Client: The target is a type II toxin-antitoxin system RelE/ParE family toxin from an unclassified Bradyrhizobium.

Target sequence: MMVEYAASARRDLEGIAAYYRIASGAEVAKLASEHLRHVIDLIAKNPRIGRVVAGRPQVRAFVVPNYPYKLFYRERDNATEILRIYHTSRRPF

Starting minibinder: SDKAIKKALIKILKSYMQILIDEGYSIKHLKILKNFTLKTYLNMLKRMGMSKKKAKKMIKKIKKKIDEFLKENVEGYDPDADDQ

Modelled complex:
Amino acid sequence: MMVEYAASARRDLEGIAAYYRIASGAEVAKLASEHLRHVIDLIAKNPRIGRVVAGRPQVRAFVVPNYPYKLFYRERDNATEILRIYHTSRRPF
Amino acid sequence: SDKAIKKALIKILKSYMQILIDEGYSIKHLKILKNFTLKTYLNMLKRMGMSKKKAKKMIKKIKKKIDEFLKENVEGYDPDADDQ
């Protein structure tokens, strides 16, 4: 399954990496980015793993293990589109 | 210490599994996410300097505790069953 990123998802990924770089250094930021990449690969291989978002039947939410994030995505023609990556303490919509 | 690391990882993974149970994840998806997270822990332990043999042994112990937790909290959970 192909993976596509909305502009906001790319910005969210960049912000998460920047946060960890400032808070914990470049090595920790790299580990966080690698983990999110592995999570996205898992979702592409298992597109129904996330829970459907109430009121948005084509959008799914996935609880990221080991980091305090939810990942929002939808299926498109032959692609998984990553929409947003929010901190779990924030309101996603 | 190794014992402290193991206890912390078990606690973290139990908490994650409980969130998934509360959100209604299927047994198939619970297993996929359990295995994914255990692989993540294995890689992390090795990067922290633990030998491959020692890290694999710790992951086996963690898996056993998580499977016990899932058996107790998820009706029909069998770690060895084929979930089709």

Consultant: Every structure and effect on binding here is a computed judgment of a modelled interface, not a measurement.

Client: What do the binder substitutions Glu23→Gln, Phe36→Val and Thr37→Val do?

Consultant: Predicted affinity decreases sharply, and no reliable pose emerges. In the starting design, Phe36 lies against target His35, His38, Val39, Leu42 and Pro65. Valine is probably too small to span that patch, though the other substitutions may contribute.

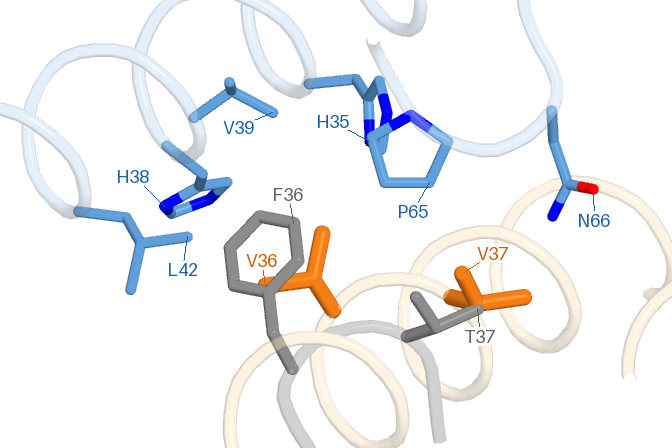
Phe36→Val and Thr37→Val near target His35, His38, Val39, Leu42, Pro65 and Asn66, with old side chains gray, new ones orange and target residues blue. In every panel, a dashed line is a polar contact in that particular model; the description keeps to bonds found in a majority of the models.

Client: And Ile19→Val, Glu23→Asp and Arg47→Tyr?

Consultant: The modelled interface deteriorates. The smaller Val19 only grazes target Val63, and Tyr47 trades a salt bridge with target Glu34 for packing against Leu31. Asp23 keeps its backbone hydrogen bond to target Arg51, but binder Gly24 loses its own.

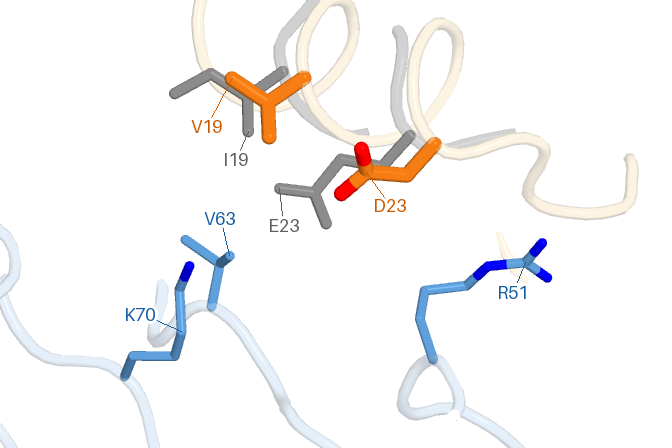
Glu23→Asp and Ile19→Val with target Arg51, Val63 and Lys70.

Client: What about Ile12→Lys with Lys46→Ile?

Consultant: Predicted affinity increases greatly, and this mutant becomes the working design. Ile12 only brushed target Asn66, whereas Lys12 packs against it, perhaps because a long, polar-tipped side chain suits that loop. Position 46 has no persistent target contact either way, but could matter indirectly.

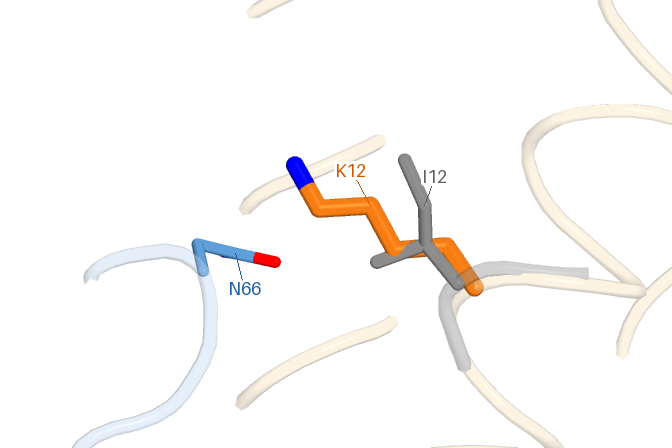
Ile12→Lys beside target Asn66.

Client: How do Tyr16→Arg and Thr40→Asn fare?

Consultant: The modelled interface deteriorates badly, leaving the binder's placement uncertain. Tyr16 packs against target Val63 and Pro65 while hydrogen bonding to the Val63 backbone, a double role arginine probably cannot reproduce. Thr40 had only slight contacts.

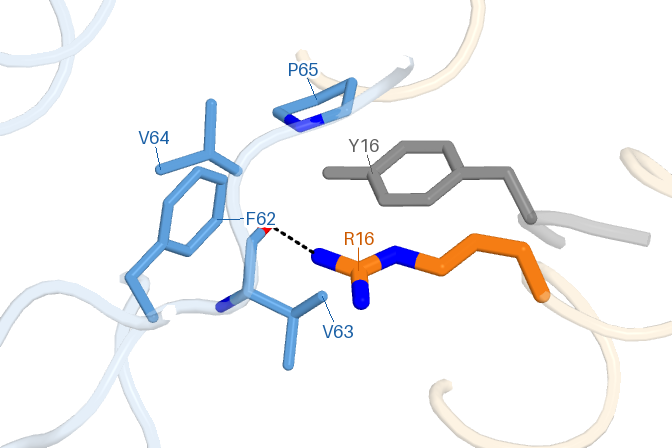
Tyr16→Arg with target Phe62, Val63, Val64 and Pro65.

Client: Suppose we take Lys12→Arg, Tyr16→Met and Leu33→Gln.

Consultant: There is a large decrease in predicted affinity, without a dependable pose. Methionine lacks Tyr16's ring and hydroxyl, and glutamine puts a polar group where Leu33 met target Ile49 and Phe62. Either could be costly.

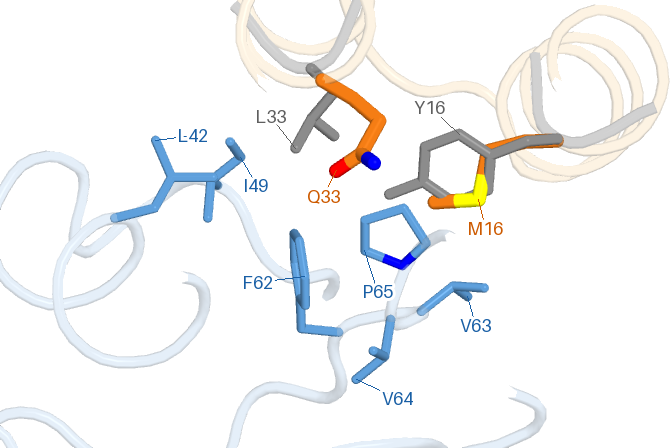
Tyr16→Met and Leu33→Gln, overlaid on the earlier pose, with target Leu42, Ile49 and Phe62 through Pro65.

Client: What happens with Tyr16→His, Glu23→Arg and Arg47→Tyr?

Consultant: The modelled interface deteriorates severely, and the pose is unresolved. Histidine may not reach the backbone that Tyr16 bonds to. In the working design, Glu23 also forms a salt bridge with target Lys70, which arginine would be expected to repel.

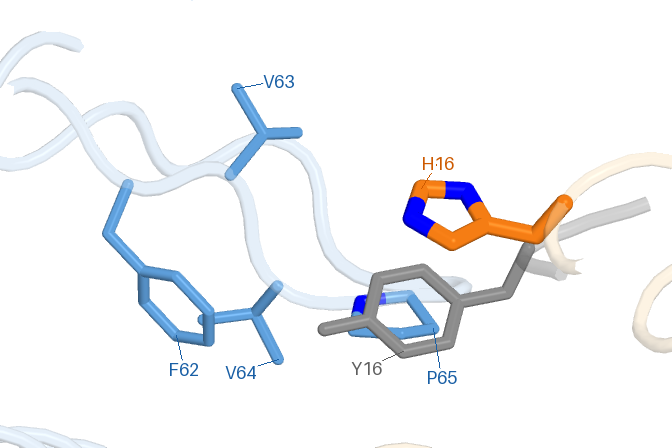
Tyr16→His with target Phe62, Val63, Val64 and Pro65.

Client: And Gly24→Tyr, His29→Val and Arg47→Asn?

Consultant: Predicted affinity decreases steeply, with no trustworthy pose. Gly24's backbone bonds to target Arg51, possibly using a loop shape that glycine adopts most easily. His29's contact with target Ile49 and Arg47's with Leu31 and Glu34 are also at stake.

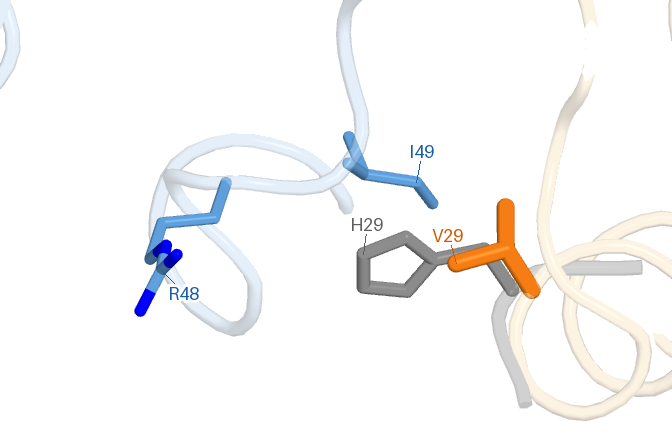
His29→Val beside target Arg48 and Ile49.

Client: How about Ile19→Lys, Thr40→Ala and Arg47→Met?

Consultant: A marked deterioration of the modelled interface leaves the binder without a clear placement. Lysine brings a charge to where Ile19 meets hydrophobic target Val63, and methionine cannot form the salt bridge to target Glu34. Neither effect is isolated.

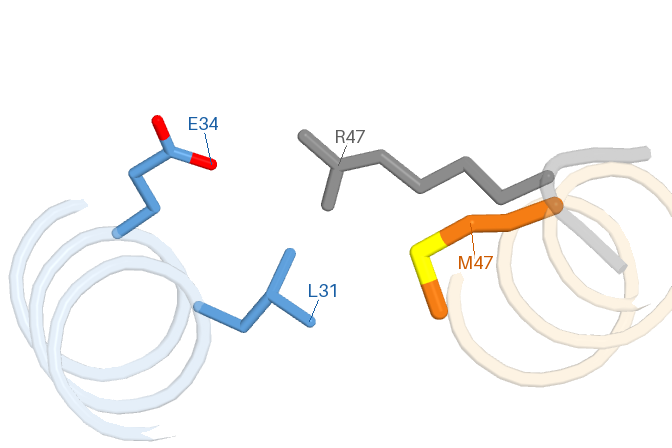
Arg47→Met with target Leu31 and Glu34.

Client: What do Glu23→His, Gly24→Glu and Tyr25→Arg give?

Consultant: Predicted affinity decreases heavily, and no convincing pose remains. All three original residues contact target Arg51, and Tyr25 also rests against Ile49. Replacing that ring with a positive charge beside Arg51 plausibly hurts, as might losing Glu23's salt bridge.

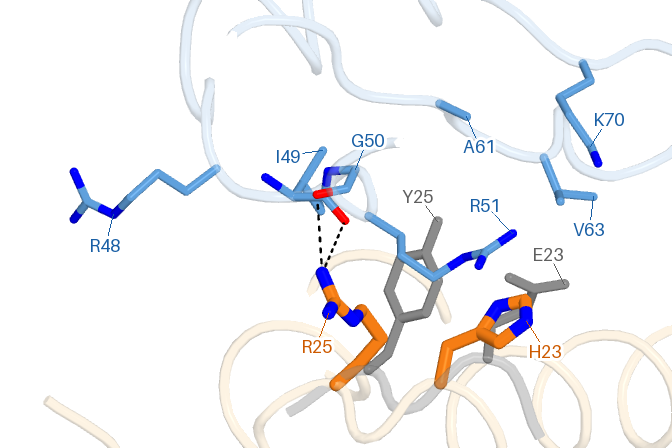
Tyr25→Arg and Glu23→His with target Arg48 through Arg51, Ala61, Val63 and Lys70.

Client: And Ser26→Glu, Glu75→Pro and Asp80→Asn?

Consultant: The modelled interface improves, making this the working design. None of these loop positions consistently touches the target, so the effect seems indirect. Binder Leu20 now packs against target Val63, and Tyr25 leaves target Ile49 and bonds to the Val63 backbone. Arg47's salt bridge disappears, suggesting it is dispensable.

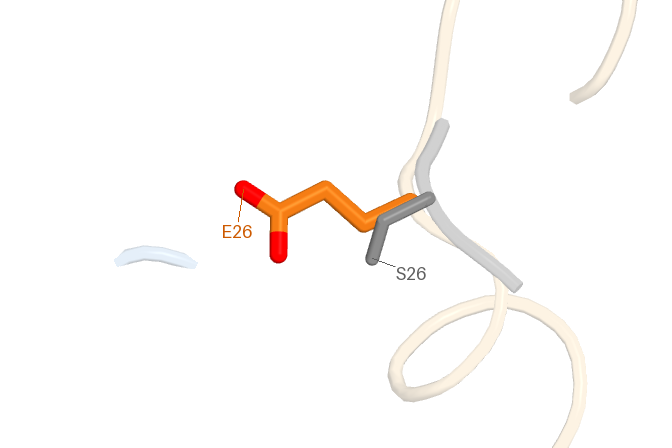
Ser26→Glu, with no target residue near enough to draw.

Client: What comes of Ile19→Thr with Asp83→Gly?

Consultant: Predicted affinity is essentially unchanged, so the working design stays. Threonine, branched like isoleucine, still packs against target Val63. Position 83 has no lasting contact before or after.

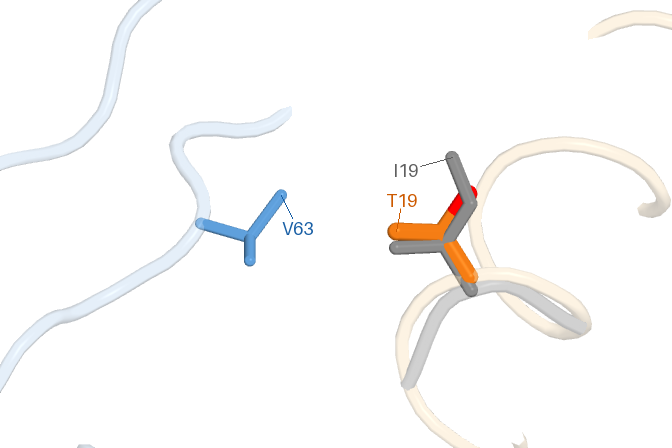
Ile19→Thr beside target Val63.

Client: Take Glu23→Asp and Phe36→Ala next.

Consultant: The modelled interface deteriorates drastically, and the pose is in doubt. Alanine cannot cover the target patch around His38, Val39 and Leu42. An earlier Asp23 mutant retained a pose, so losing the ring is the likelier cause.

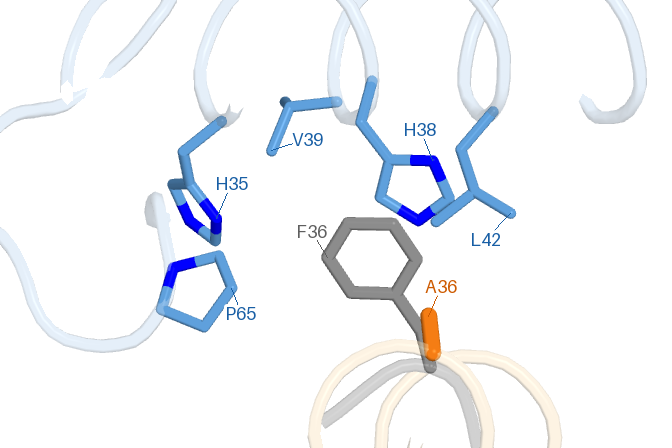
Phe36→Ala with target His35, His38, Val39, Leu42 and Pro65.

Client: What about Leu33→Ala, Lys65→Glu and Glu72→Lys?

Consultant: Predicted affinity increases, and all three enter the working design. Ala33 loses target Ile49 and scarcely reaches Phe62. However, binder Tyr25 gains packing against target Phe62 and a bond to the Ala61 backbone, while binder Ile32 meets target Asn46. Alanine may let its neighbors settle closer, though the two charge swaps, which make no regular target contact, could contribute.

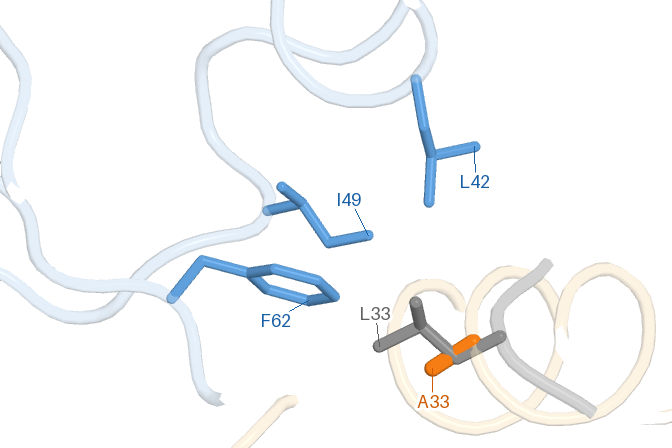
Leu33→Ala with target Leu42, Ile49 and Phe62.

Client: How do Leu20→His, Glu23→Arg and Tyr25→Phe compare?

Consultant: The modelled interface deteriorates strongly, yielding no credible pose. Phenylalanine lacks the hydroxyl that presumably links Tyr25 to the target backbone at Ala61 and Val63. Leu20's hydrophobic contact with target Val63 and Glu23's salt bridge are disturbed too.

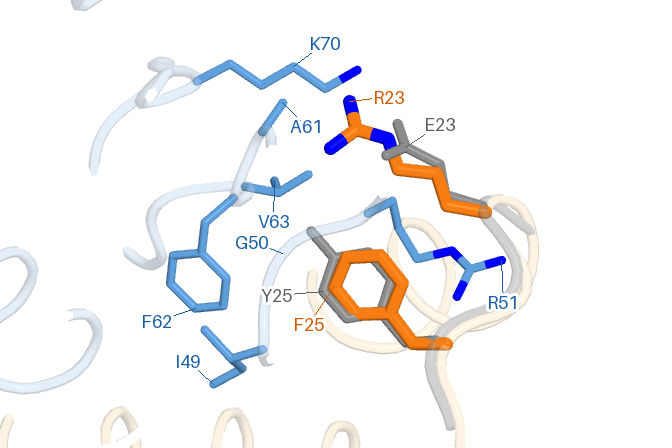
Tyr25→Phe and Glu23→Arg, overlaid on the earlier pose, with target Ile49 through Arg51, Ala61 through Val63 and Lys70.

Client: And Ala33→Lys with Tyr41→Arg?

Consultant: Predicted affinity decreases substantially, with the placement unsettled. Ala33 only skimmed target Phe62, and Tyr41 target Asn66, so the old contacts explain little. Lysine, like glutamine earlier, may be too long and polar for this hydrophobic spot.

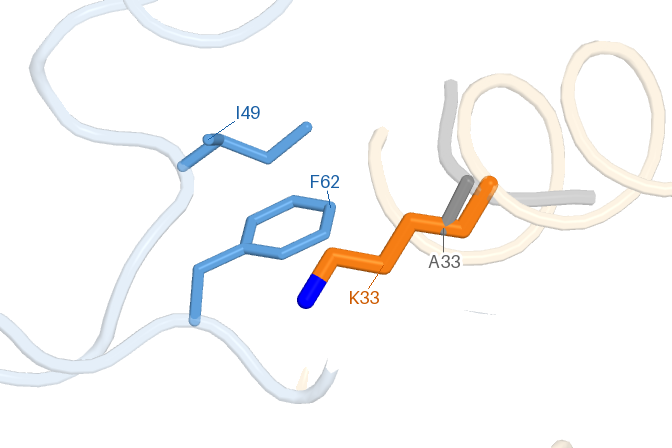
Ala33→Lys beside target Ile49 and Phe62.

Client: What follows from Lys12→Asn and His29→Val?

Consultant: The modelled interface deteriorates, although Asn12 hydrogen bonds to target Asn66, which Lys12 by now only brushes. Val29 keeps target Ile49 but loses Arg48. Binder Phe36, Thr40 and Arg47 lose target His35, Asn66 and Leu31, respectively, suggesting that their helix shifts.

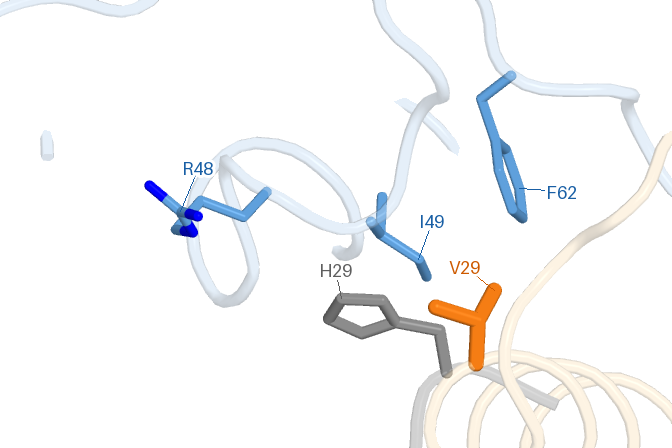
His29→Val with target Arg48, Ile49 and Phe62.

Client: And Tyr16→Trp, Leu20→Phe and Glu23→Gln?

Consultant: Predicted affinity decreases by a wide margin. The larger rings touch more of the target between Phe62 and Tyr67, but position 16 loses its hydrogen bond, Tyr25 loses its bonds to the target backbone, and Gln23 lacks the salt bridge to target Lys70. Extra bulk apparently cannot replace these polar interactions.

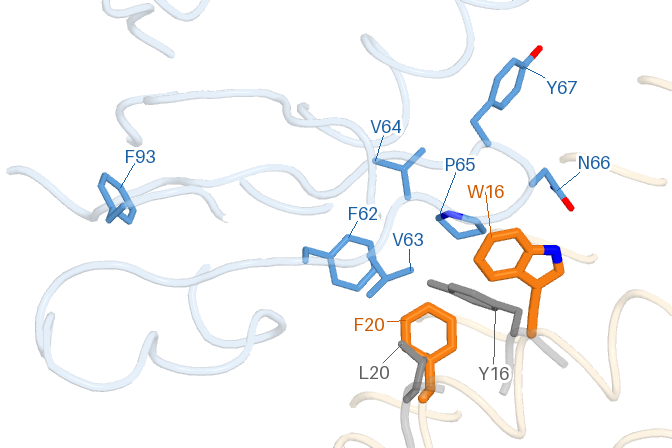
Tyr16→Trp and Leu20→Phe with target Phe62 through Tyr67 and Phe93.

Client: Which design is best overall, and what does this target want?

Consultant: The best carries Ile12→Lys, Ser26→Glu, Leu33→Ala, Lys46→Ile, Lys65→Glu, Glu72→Lys, Glu75→Pro and Asp80→Asn. Its modelled interface is confident and greatly improved over the start.

Final sequence: SDKAIKKALIKKLKSYMQILIDEGYEIKHLKIAKNFTLKTYLNMLIRMGMSKKKAKKMIKKIKKEIDEFLKKNVPGYDPNADDQ

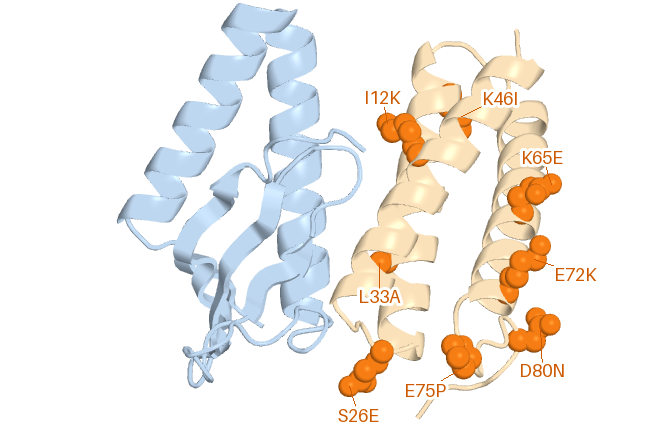
The final complex, with the target pale blue, the binder pale orange and side chains differing from the start as orange spheres.

Consultant: The predictions favor tyrosines at binder positions 16 and 25, combining packing with hydrogen bonds to the target backbone at Ala61 and Val63. They favor Phe36 across the target's His35-to-Leu42 helix, and modest, uncharged side chains at 19 and 20 against target Val63. Binder Glu23 and Gly24 hold target Arg51 through their backbones, with the glutamate also pairing with target Lys70. Binder His29 and Ile32 cover target Ile49, while Lys12 and a small residue at 33 accompany gains.

Since substitutions come in groups, each preference is an inference. The predictions argue against shrinking Phe36, replacing either key tyrosine, removing Glu23's charge, putting long polar side chains at 19 or 33, and adding bulk at the expense of backbone hydrogen bonds.